# Side-chain edits at the interface of a minibinder and a PPC domain-containing protein

The binder covers a surface of the target, a PPC domain-containing protein, that is formed by a helix, neighboring strands and several loops. Nonpolar side chains lie there among serines and acidic residues. All effects on binding described here come from structure prediction, as do the structures themselves, and none has been measured.

Target sequence: MNGWGFAQSGTDRHGKSSGGDEGKLMKQKLLAQDASERTFILVLEEGDEAFSAISAFAAQADIAGASVTAIGAFSSATVGFFRIESRDYRKIPVAEQSEVLSAIGDIARDEAGSPSLHLHAVLGLEDGSTRGGHLLEGYVRPTLEVIIRESPTGLCRRKRPELGIALIELDAE

Starting sequence of the 69-residue helical minibinder: DDEGLYDPDDPDNPAYKHYKKVEAAIKAGDEKAFYQAYYNLLKALYARVKDPKDRAEISKAILDLRALL

Backbone model:
Amino acid sequence: MNGWGFAQSGTDRHGKSSGGDEGKLMKQKLLAQDASERTFILVLEEGDEAFSAISAFAAQADIAGASVTAIGAFSSATVGFFRIESRDYRKIPVAEQSEVLSAIGDIARDEAGSPSLHLHAVLGLEDGSTRGGHLLEGYVRPTLEVIIRESPTGLCRRKRPELGIALIELDAE
Amino acid sequence: DDEGLYDPDDPDNPAYKHYKKVEAAIKAGDEKAFYQAYYNLLKALYARVKDPKDRAEISKAILDLRALL
Repeated sequence: MNGWGFAQSGTDRHGKSSGGDEGKLMKQKLLAQDASERTFILVLEEGDEAFSAISAFAAQADIAGASVTAIGAFSSATVGFFRIESRDYRKIPVAEQSEVLSAIGDIARDEAGSPSLHLHAVLGLEDGSTRGGHLLEGYVRPTLEVIIRESPTGLCRRKRPELGIALIELDAE
Repeated sequence: DDEGLYDPDDPDNPAYKHYKKVEAAIKAGDEKAFYQAYYNLLKALYARVKDPKDRAEISKAILDLRALL
């Protein structure tokens, strides 16, 4: 199946590109820069899916390596538990409002040289219980505040076929 | 204005290079390169597309492709 049909299927489109600077939807600010190390804050809002939005920002900013932290809330989310023996994720839906008690992860270049986000979250539910795992999707409501801090050098992530996941790989030091 | 973002042949489209990488992967018959290029295209689009329905479709596609990569 061709996986890009919806992106190519516009009708009645004028074909006109956006002018000038690239449009950006999420609120963001460069908080600091020291040489190649930039620190950003993103403020995601309702209408944003957190994994997609942070990944899109990282690609647009060409982030080579960074730490990521976030707090906020989701209207709904899905987290995953990676099962080592079967090399797949068990999906854990959170179909209710949650507090993002933590979201911690990193950005590293994948094998194609593009930024790749890896984020774990702990989500607090109304009754005080939690769900947690790899953040697969999180629908922001009302906000998610994301800090991205670039590392002094880039980070690389390589898929380990024997494990079925991509892990940071340190170059010779 | 989202309309320009869906034009794969406009060199002024911020996503232009991503469309061309997808096209090259299709011509080469390279399935892994196709999934990677399409994933990168989707991220570039999500950074810029404003229409809520399109954003929902793009984020769903990102999730689906993440499982294949």

Each design is compared with the parent sequence, meaning the best one up to that point. Edits always refer to binder residues.

## Helices 3 and 4 and their surroundings

Following I62V, the complex with the target is predicted to be far less stable. In the parent sequence, I62 on binder helix 4 rests against target F51 and S52, whereas the variant cannot be placed reliably. Valine is just one carbon smaller, which suggests that this spot needs the full reach of isoleucine. I62 stays.

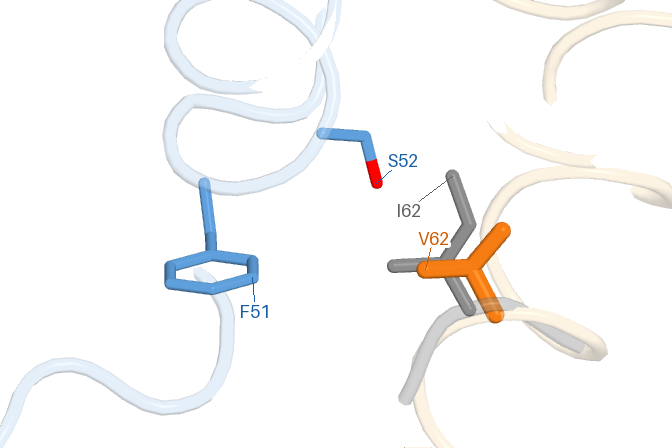
I62V overlaid on the parent pose, with the old side chain in gray, the new one in orange, and target F51 and S52 in blue. Dashes in these pictures mark polar contacts in a single prediction; some don't hold up in repeat predictions, and the text doesn't count them.

The edit modeled next is L42M, and it appears to leave binding essentially unaffected. L42 on binder helix 3 touches target F6, while methionine finds no lasting partner. Binder L65 gains a contact with target W4 and binder K43 loses one with target A59, changes that may offset each other. The edit is not adopted here.

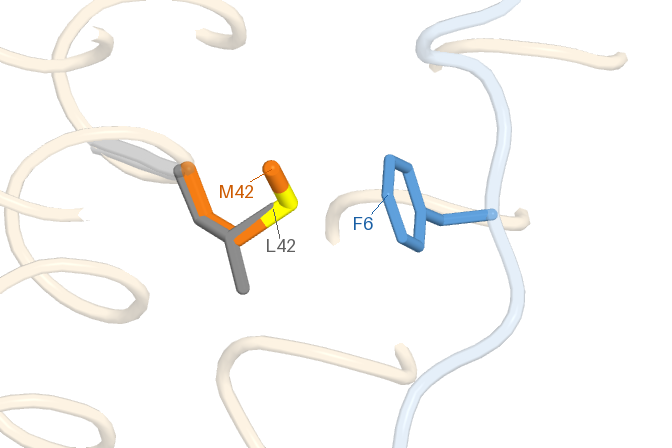
L42M beside target F6.

The predicted grip of the Y46F variant on the target loosens sharply. Y46 on binder helix 3 lies against target S52, A53 and A56 and hydrogen-bonds to the backbone of target E49. Phenylalanine keeps the ring but lacks the hydroxyl, and no dependable binding arrangement emerges. The hydrogen bond therefore seems important, and tyrosine is retained.

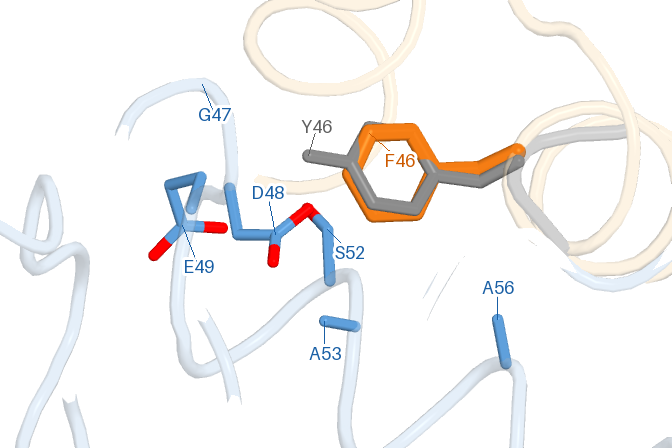
Y46F overlaid on the parent pose, with target G47, D48, E49, S52, A53 and A56.

There is reason to expect that R66M makes binding much weaker. R66 on binder helix 4 leans on target F51 and L136 and hydrogen-bonds to the backbone of target L135 and L136. Methionine can mimic arginine's nonpolar stem but cannot donate those bonds, which may be why the variant's placement is uncertain. The parent sequence stands.

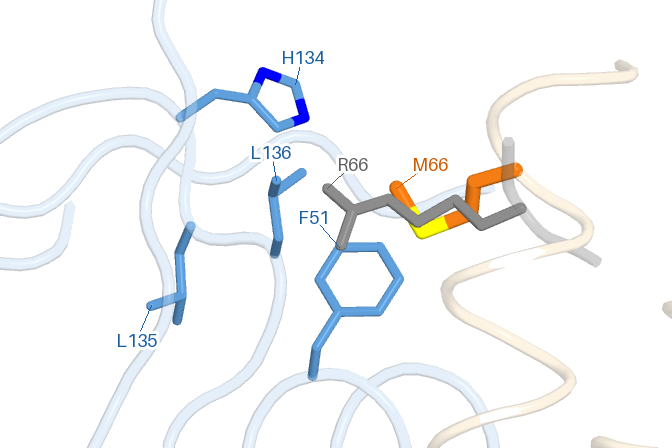
R66M with target F51, H134, L135 and L136.

Following G4V+K50S, the modeled complex is far less stable. G4 on binder helix 1 originally grazes target G15, and binder loop residue K50 meets target L25. The variant has no well-defined position. Valine restricts the backbone more than glycine, and serine lacks lysine's reach, but either edit could be responsible. Neither is kept.

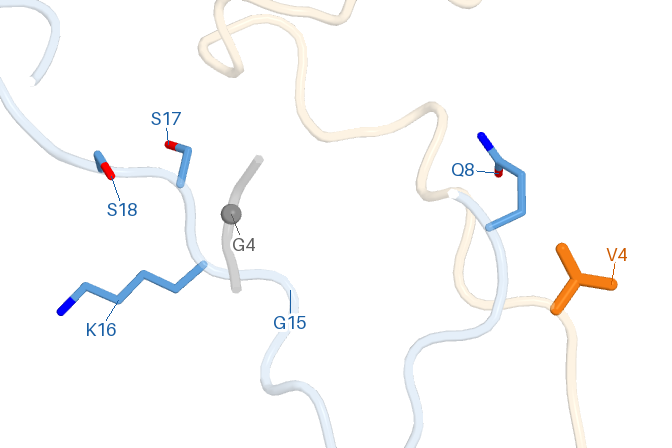
G4V overlaid on the parent pose, near target Q8, G15, K16, S17 and S18.

When Y19N+L42W is modeled, it appears to impair binding severely. Y19 on binder helix 2 has no consistent target partner in the parent sequence, while binder L42 touches target F6. The variant yields no trustworthy contacts. Tryptophan may crowd the interface, or asparagine may unsettle the binder's own helix, and the pair is discarded.

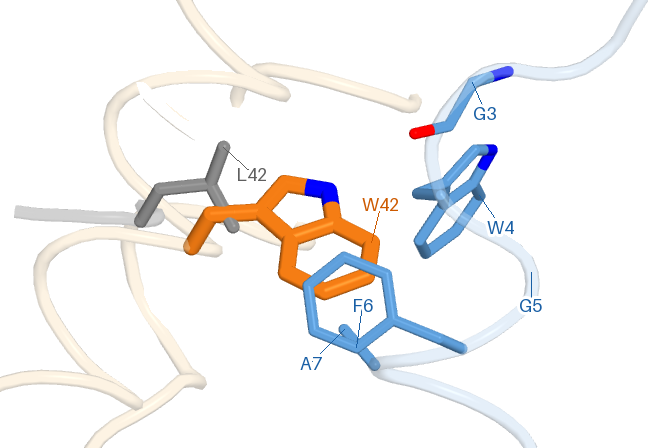
L42W overlaid on the parent pose, beside target G3, W4, G5, F6 and A7.

The computed grip of the Y46K+R48K variant loosens greatly. These helix 3 edits replace the tyrosine that bonds to the backbone of target E49 and the arginine that touches target E22, leaving no credible docking arrangement. Given Y46F, losing tyrosine could be explanation enough, although R48K is not tested alone. Both edits are dropped.

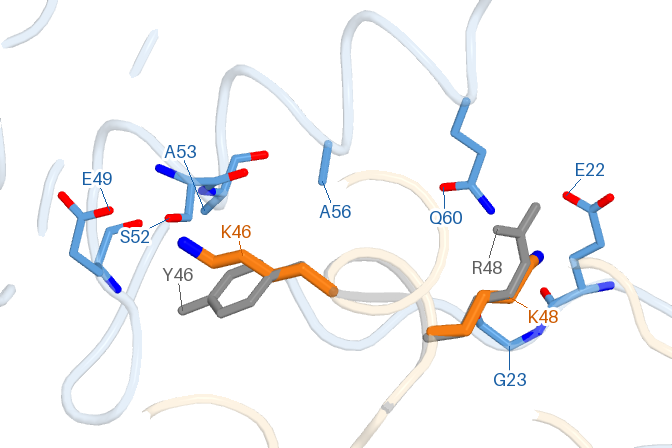
Y46K+R48K overlaid on the parent pose, with target E22, G23, E49, S52, A53, A56 and Q60.

Y46W is expected to make binding much weaker. Where tyrosine fits against target S52, A53 and A56, the tryptophan variant fails to settle convincingly. Tryptophan is aromatic and can donate a hydrogen bond, but its larger ring and differently placed donor probably cannot reproduce the link to target E49. Y46 remains.

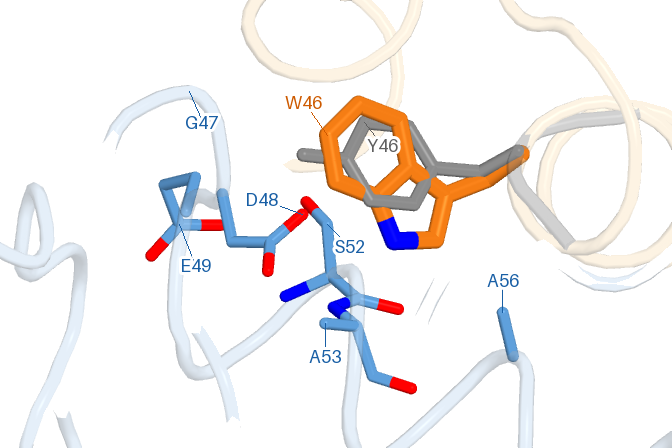
Y46W overlaid on the parent pose, with target G47, D48, E49, S52, A53 and A56.

Following I58L, the predicted complex is far less stable. I58 on binder helix 4 contacts target F6, and with leucine the binder's location becomes unclear. The two side chains are equal in size and differ in branching, so shape probably matters, either against the target or within the binder. The starting sequence is still the parent sequence.

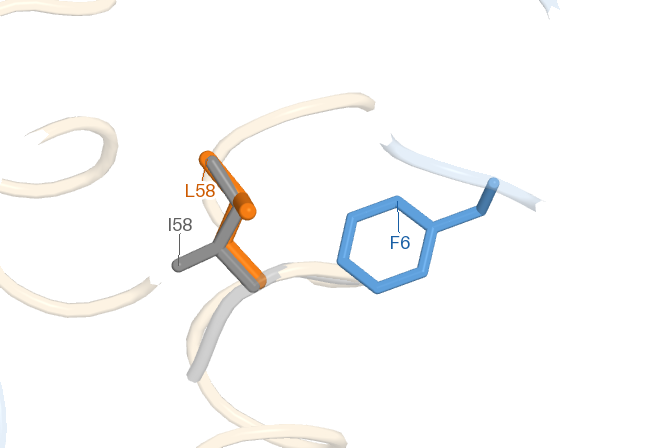
I58L overlaid on the parent pose, next to target F6.

## Helix 3 and the binder loops

What is modeled in this case is P8V+K50L, and it appears to enhance binding. Binder loop position 8 stays out of regular contact with the target, while L50 reaches target G23 and K24 as well as lysine's partner, L25. The binder repositions, and its S59 gains a hydrogen bond to target S52. Binder K43 and R55 lose their contacts with target A59 and L25, respectively. Neither edit can be credited alone, and both enter the parent sequence.

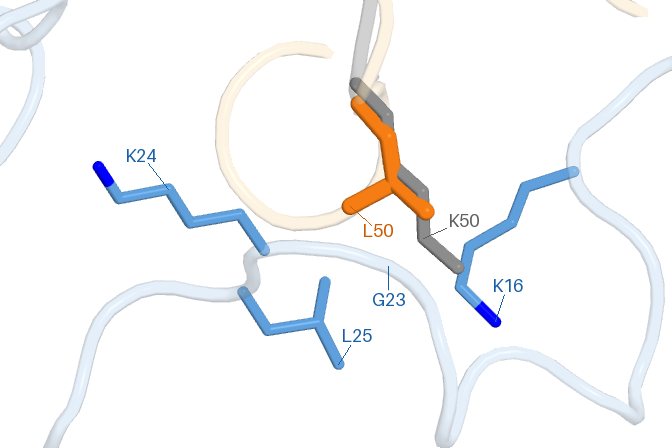
K50L with target K16, G23, K24 and L25.

On this new background, the predicted grip of the L42M variant tightens. Neither leucine nor methionine engages the target consistently here. The binder moves, and its R66 loses hydrogen bonds to target H134 and the backbone of target L135, so the contacts do not explain the gain. L42M is carried forward, and its earlier neutral result suggests that its value depends on the surrounding sequence.

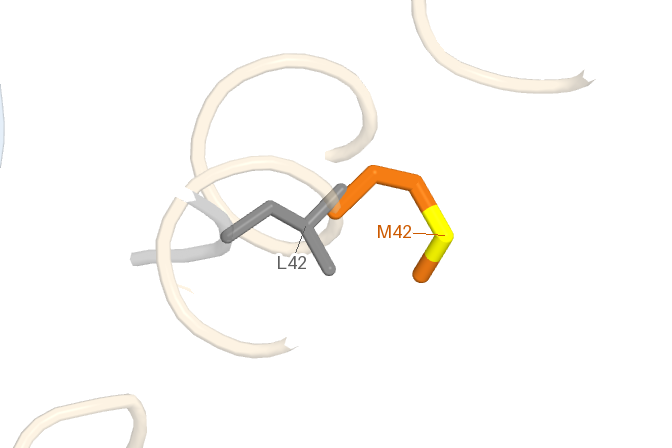
L42M, with no target residue near enough to be drawn.

There is reason to expect that K43L makes binding much stronger. K43 on binder helix 3 touches target S55 and hydrogen-bonds to the backbone of target P115. Leucine gives up that bond and nestles against target S55, A56 and P115. As the binder adjusts, its Q36 gains a hydrogen bond to target S114. This largely nonpolar patch plausibly prefers leucine to a charged group that is costly to shield from water. K43L joins the parent sequence.

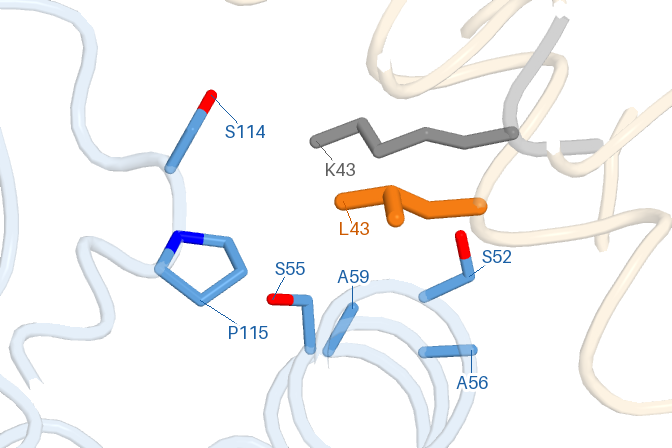
K43L among target S52, S55, A56, A59, S114 and P115.

Following L50K, the computed complex is more stable. Restoring the original lysine reorients the binder and gives up contact with target G23 and K24 while keeping target L25. The contacts do not account for the improvement, though lysine may suit a partly exposed loop. The result also cautions against crediting K50L for the earlier paired gain. The parent sequence now has K50 again.

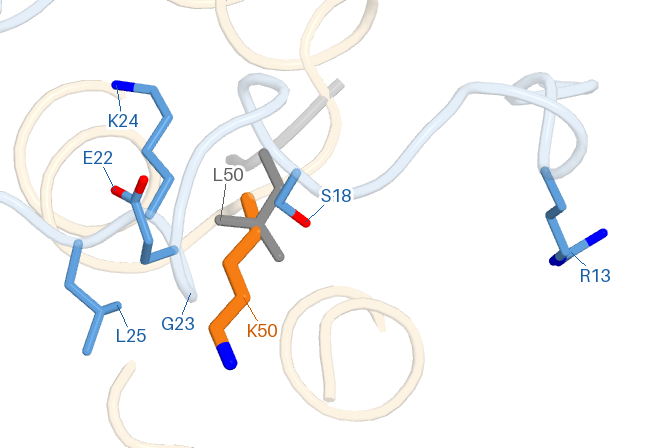
L50K with target R13, S18, E22, G23, K24 and L25.

As modeled, V8F appears to leave binding about the same. The binder sits somewhat differently, but neither side chain at this loop position maintains contact with the target. The added aromatic surface presumably has nothing to bury itself against, and V8 is kept.

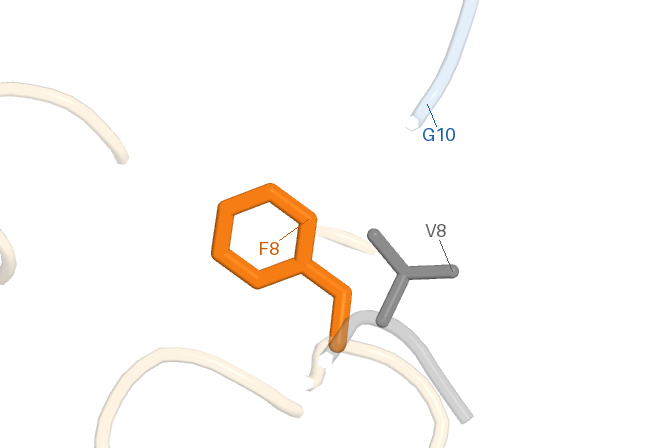
V8F near target G10, with the parent binder overlaid on the new pose.

## The center and rim of the interface

The modeled grip of the D54V+I62T variant loosens markedly. On binder helix 4, position 54 has no regular target partner before or after, while T62 only brushes target S52 and loses isoleucine's hold on target F51. The binder moves and gains contacts, including a salt bridge from its K60 to target E137. However, binder L43 leaves target A56 and A59, and binder Q36 loses its bond to target S114. A smaller, more polar residue at 62 is the likelier cause in light of I62V, though D54V may contribute. Neither edit is retained.

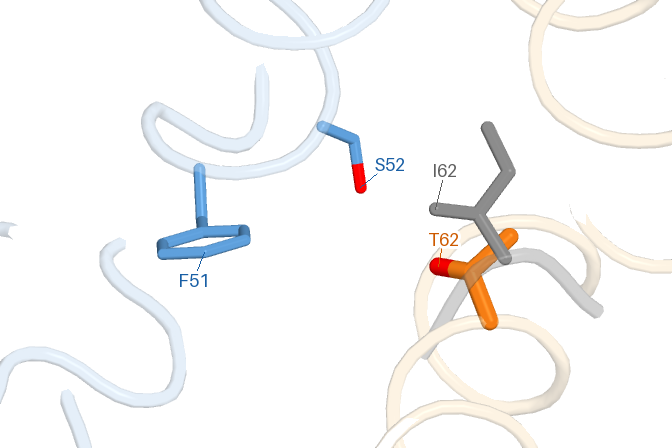
I62T with target F51 and S52.

K50F can be expected to make binding weaker. In the binder loop, phenylalanine meets target K24 in place of lysine's partner L25, and the binder's placement changes. Together with L50K, this suggests that extra hydrophobicity is not in itself useful here. The parent sequence keeps lysine.

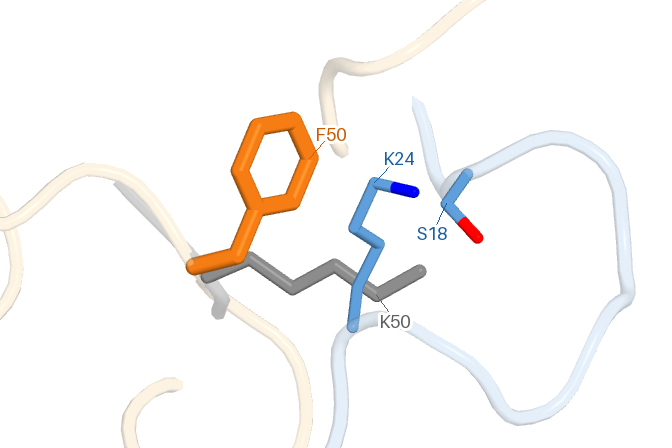
K50F near target S18 and K24, with the parent binder overlaid on the new pose.

Following Y6Q, the complex is predicted to be less stable. In the parent sequence, Y6 on binder helix 1 lies against target W4. Glutamine keeps no such contact, and the binder is displaced. Loss of packing between aromatic side chains is a reasonable explanation, and Y6 stays.

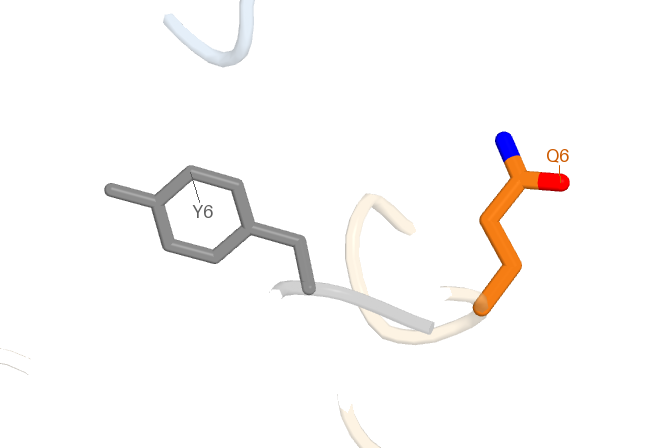
Y6Q with the parent binder overlaid on the new pose and no target residue near enough to be drawn.

What is modeled here is Y19L+L43I, and it appears to impair binding. Binder position 19 loses a glancing contact with target W4. Binder I43 keeps target S55 and A56 but no longer reaches target A59 or P115. In the altered arrangement, binder R66 regains bonds to target H134 and the L135 backbone but stops resting on target L136, and binder Q36 loses its bond to target S114. Isoleucine's branching may fit the patch less well, although Y19L could share responsibility. The pair is not adopted.

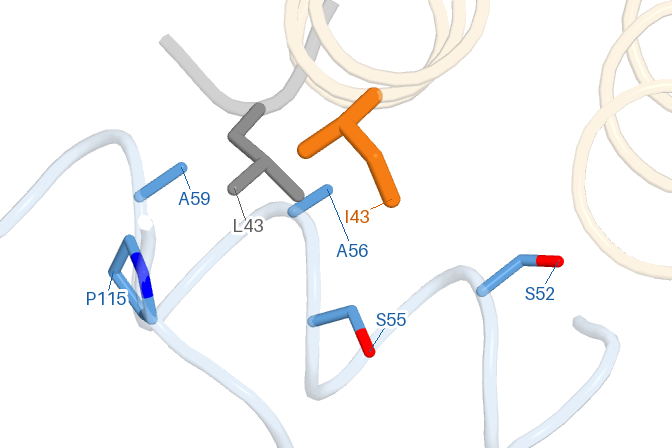
L43I with target S52, S55, A56, A59 and P115.

## The interface as a whole

The best design is P8V+L42M+K43L relative to the start. It is predicted to bind far better than the starting sequence, and its interface is modeled with confidence.

Final sequence: DDEGLYDVDDPDNPAYKHYKKVEAAIKAGDEKAFYQAYYNLMLALYARVKDPKDRAEISKAILDLRALL

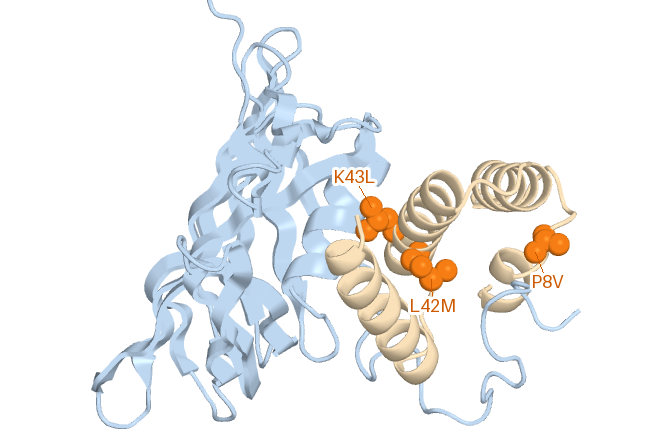
The final complex, with the target in pale blue, the binder in pale orange and side chains that differ from the start as orange spheres.

The predictions favor a binder whose helices 3 and 4 fit closely against the target helix and adjacent strands. Binder position 43 does best with leucine, spanning target S55, A56, A59 and P115. Binder position 46 calls for tyrosine, with its ring on the target helix and its hydroxyl apparently bonding to the backbone of target E49. On helix 4, the preferred residues are isoleucine at 62, against target F51 and S52, and arginine at 66, which combines packing with a bond to the backbone of target L136. Isoleucine is also preferred to leucine at binder position 58.

Around this center, the predictions favor binder Y6 and M42, both touching target W4 in the final complex, and lysine at binder position 50. The separate contribution of binder V8 is unresolved. Polar links from binder Q36 and N40 to target S114, binder R55 to target D48, and binder S59 to target E49 and S52 are also present, though no edit tests them.

The models argue against lysine at binder position 43, a shorter side chain at 62, phenylalanine or tryptophan at 46, loss of the hydrogen-bonding group at 66, and phenylalanine at 50. Even conservative replacements can be very costly to predicted binding on this surface, so side-chain length, branching and donor placement deserve as much attention as chemical class.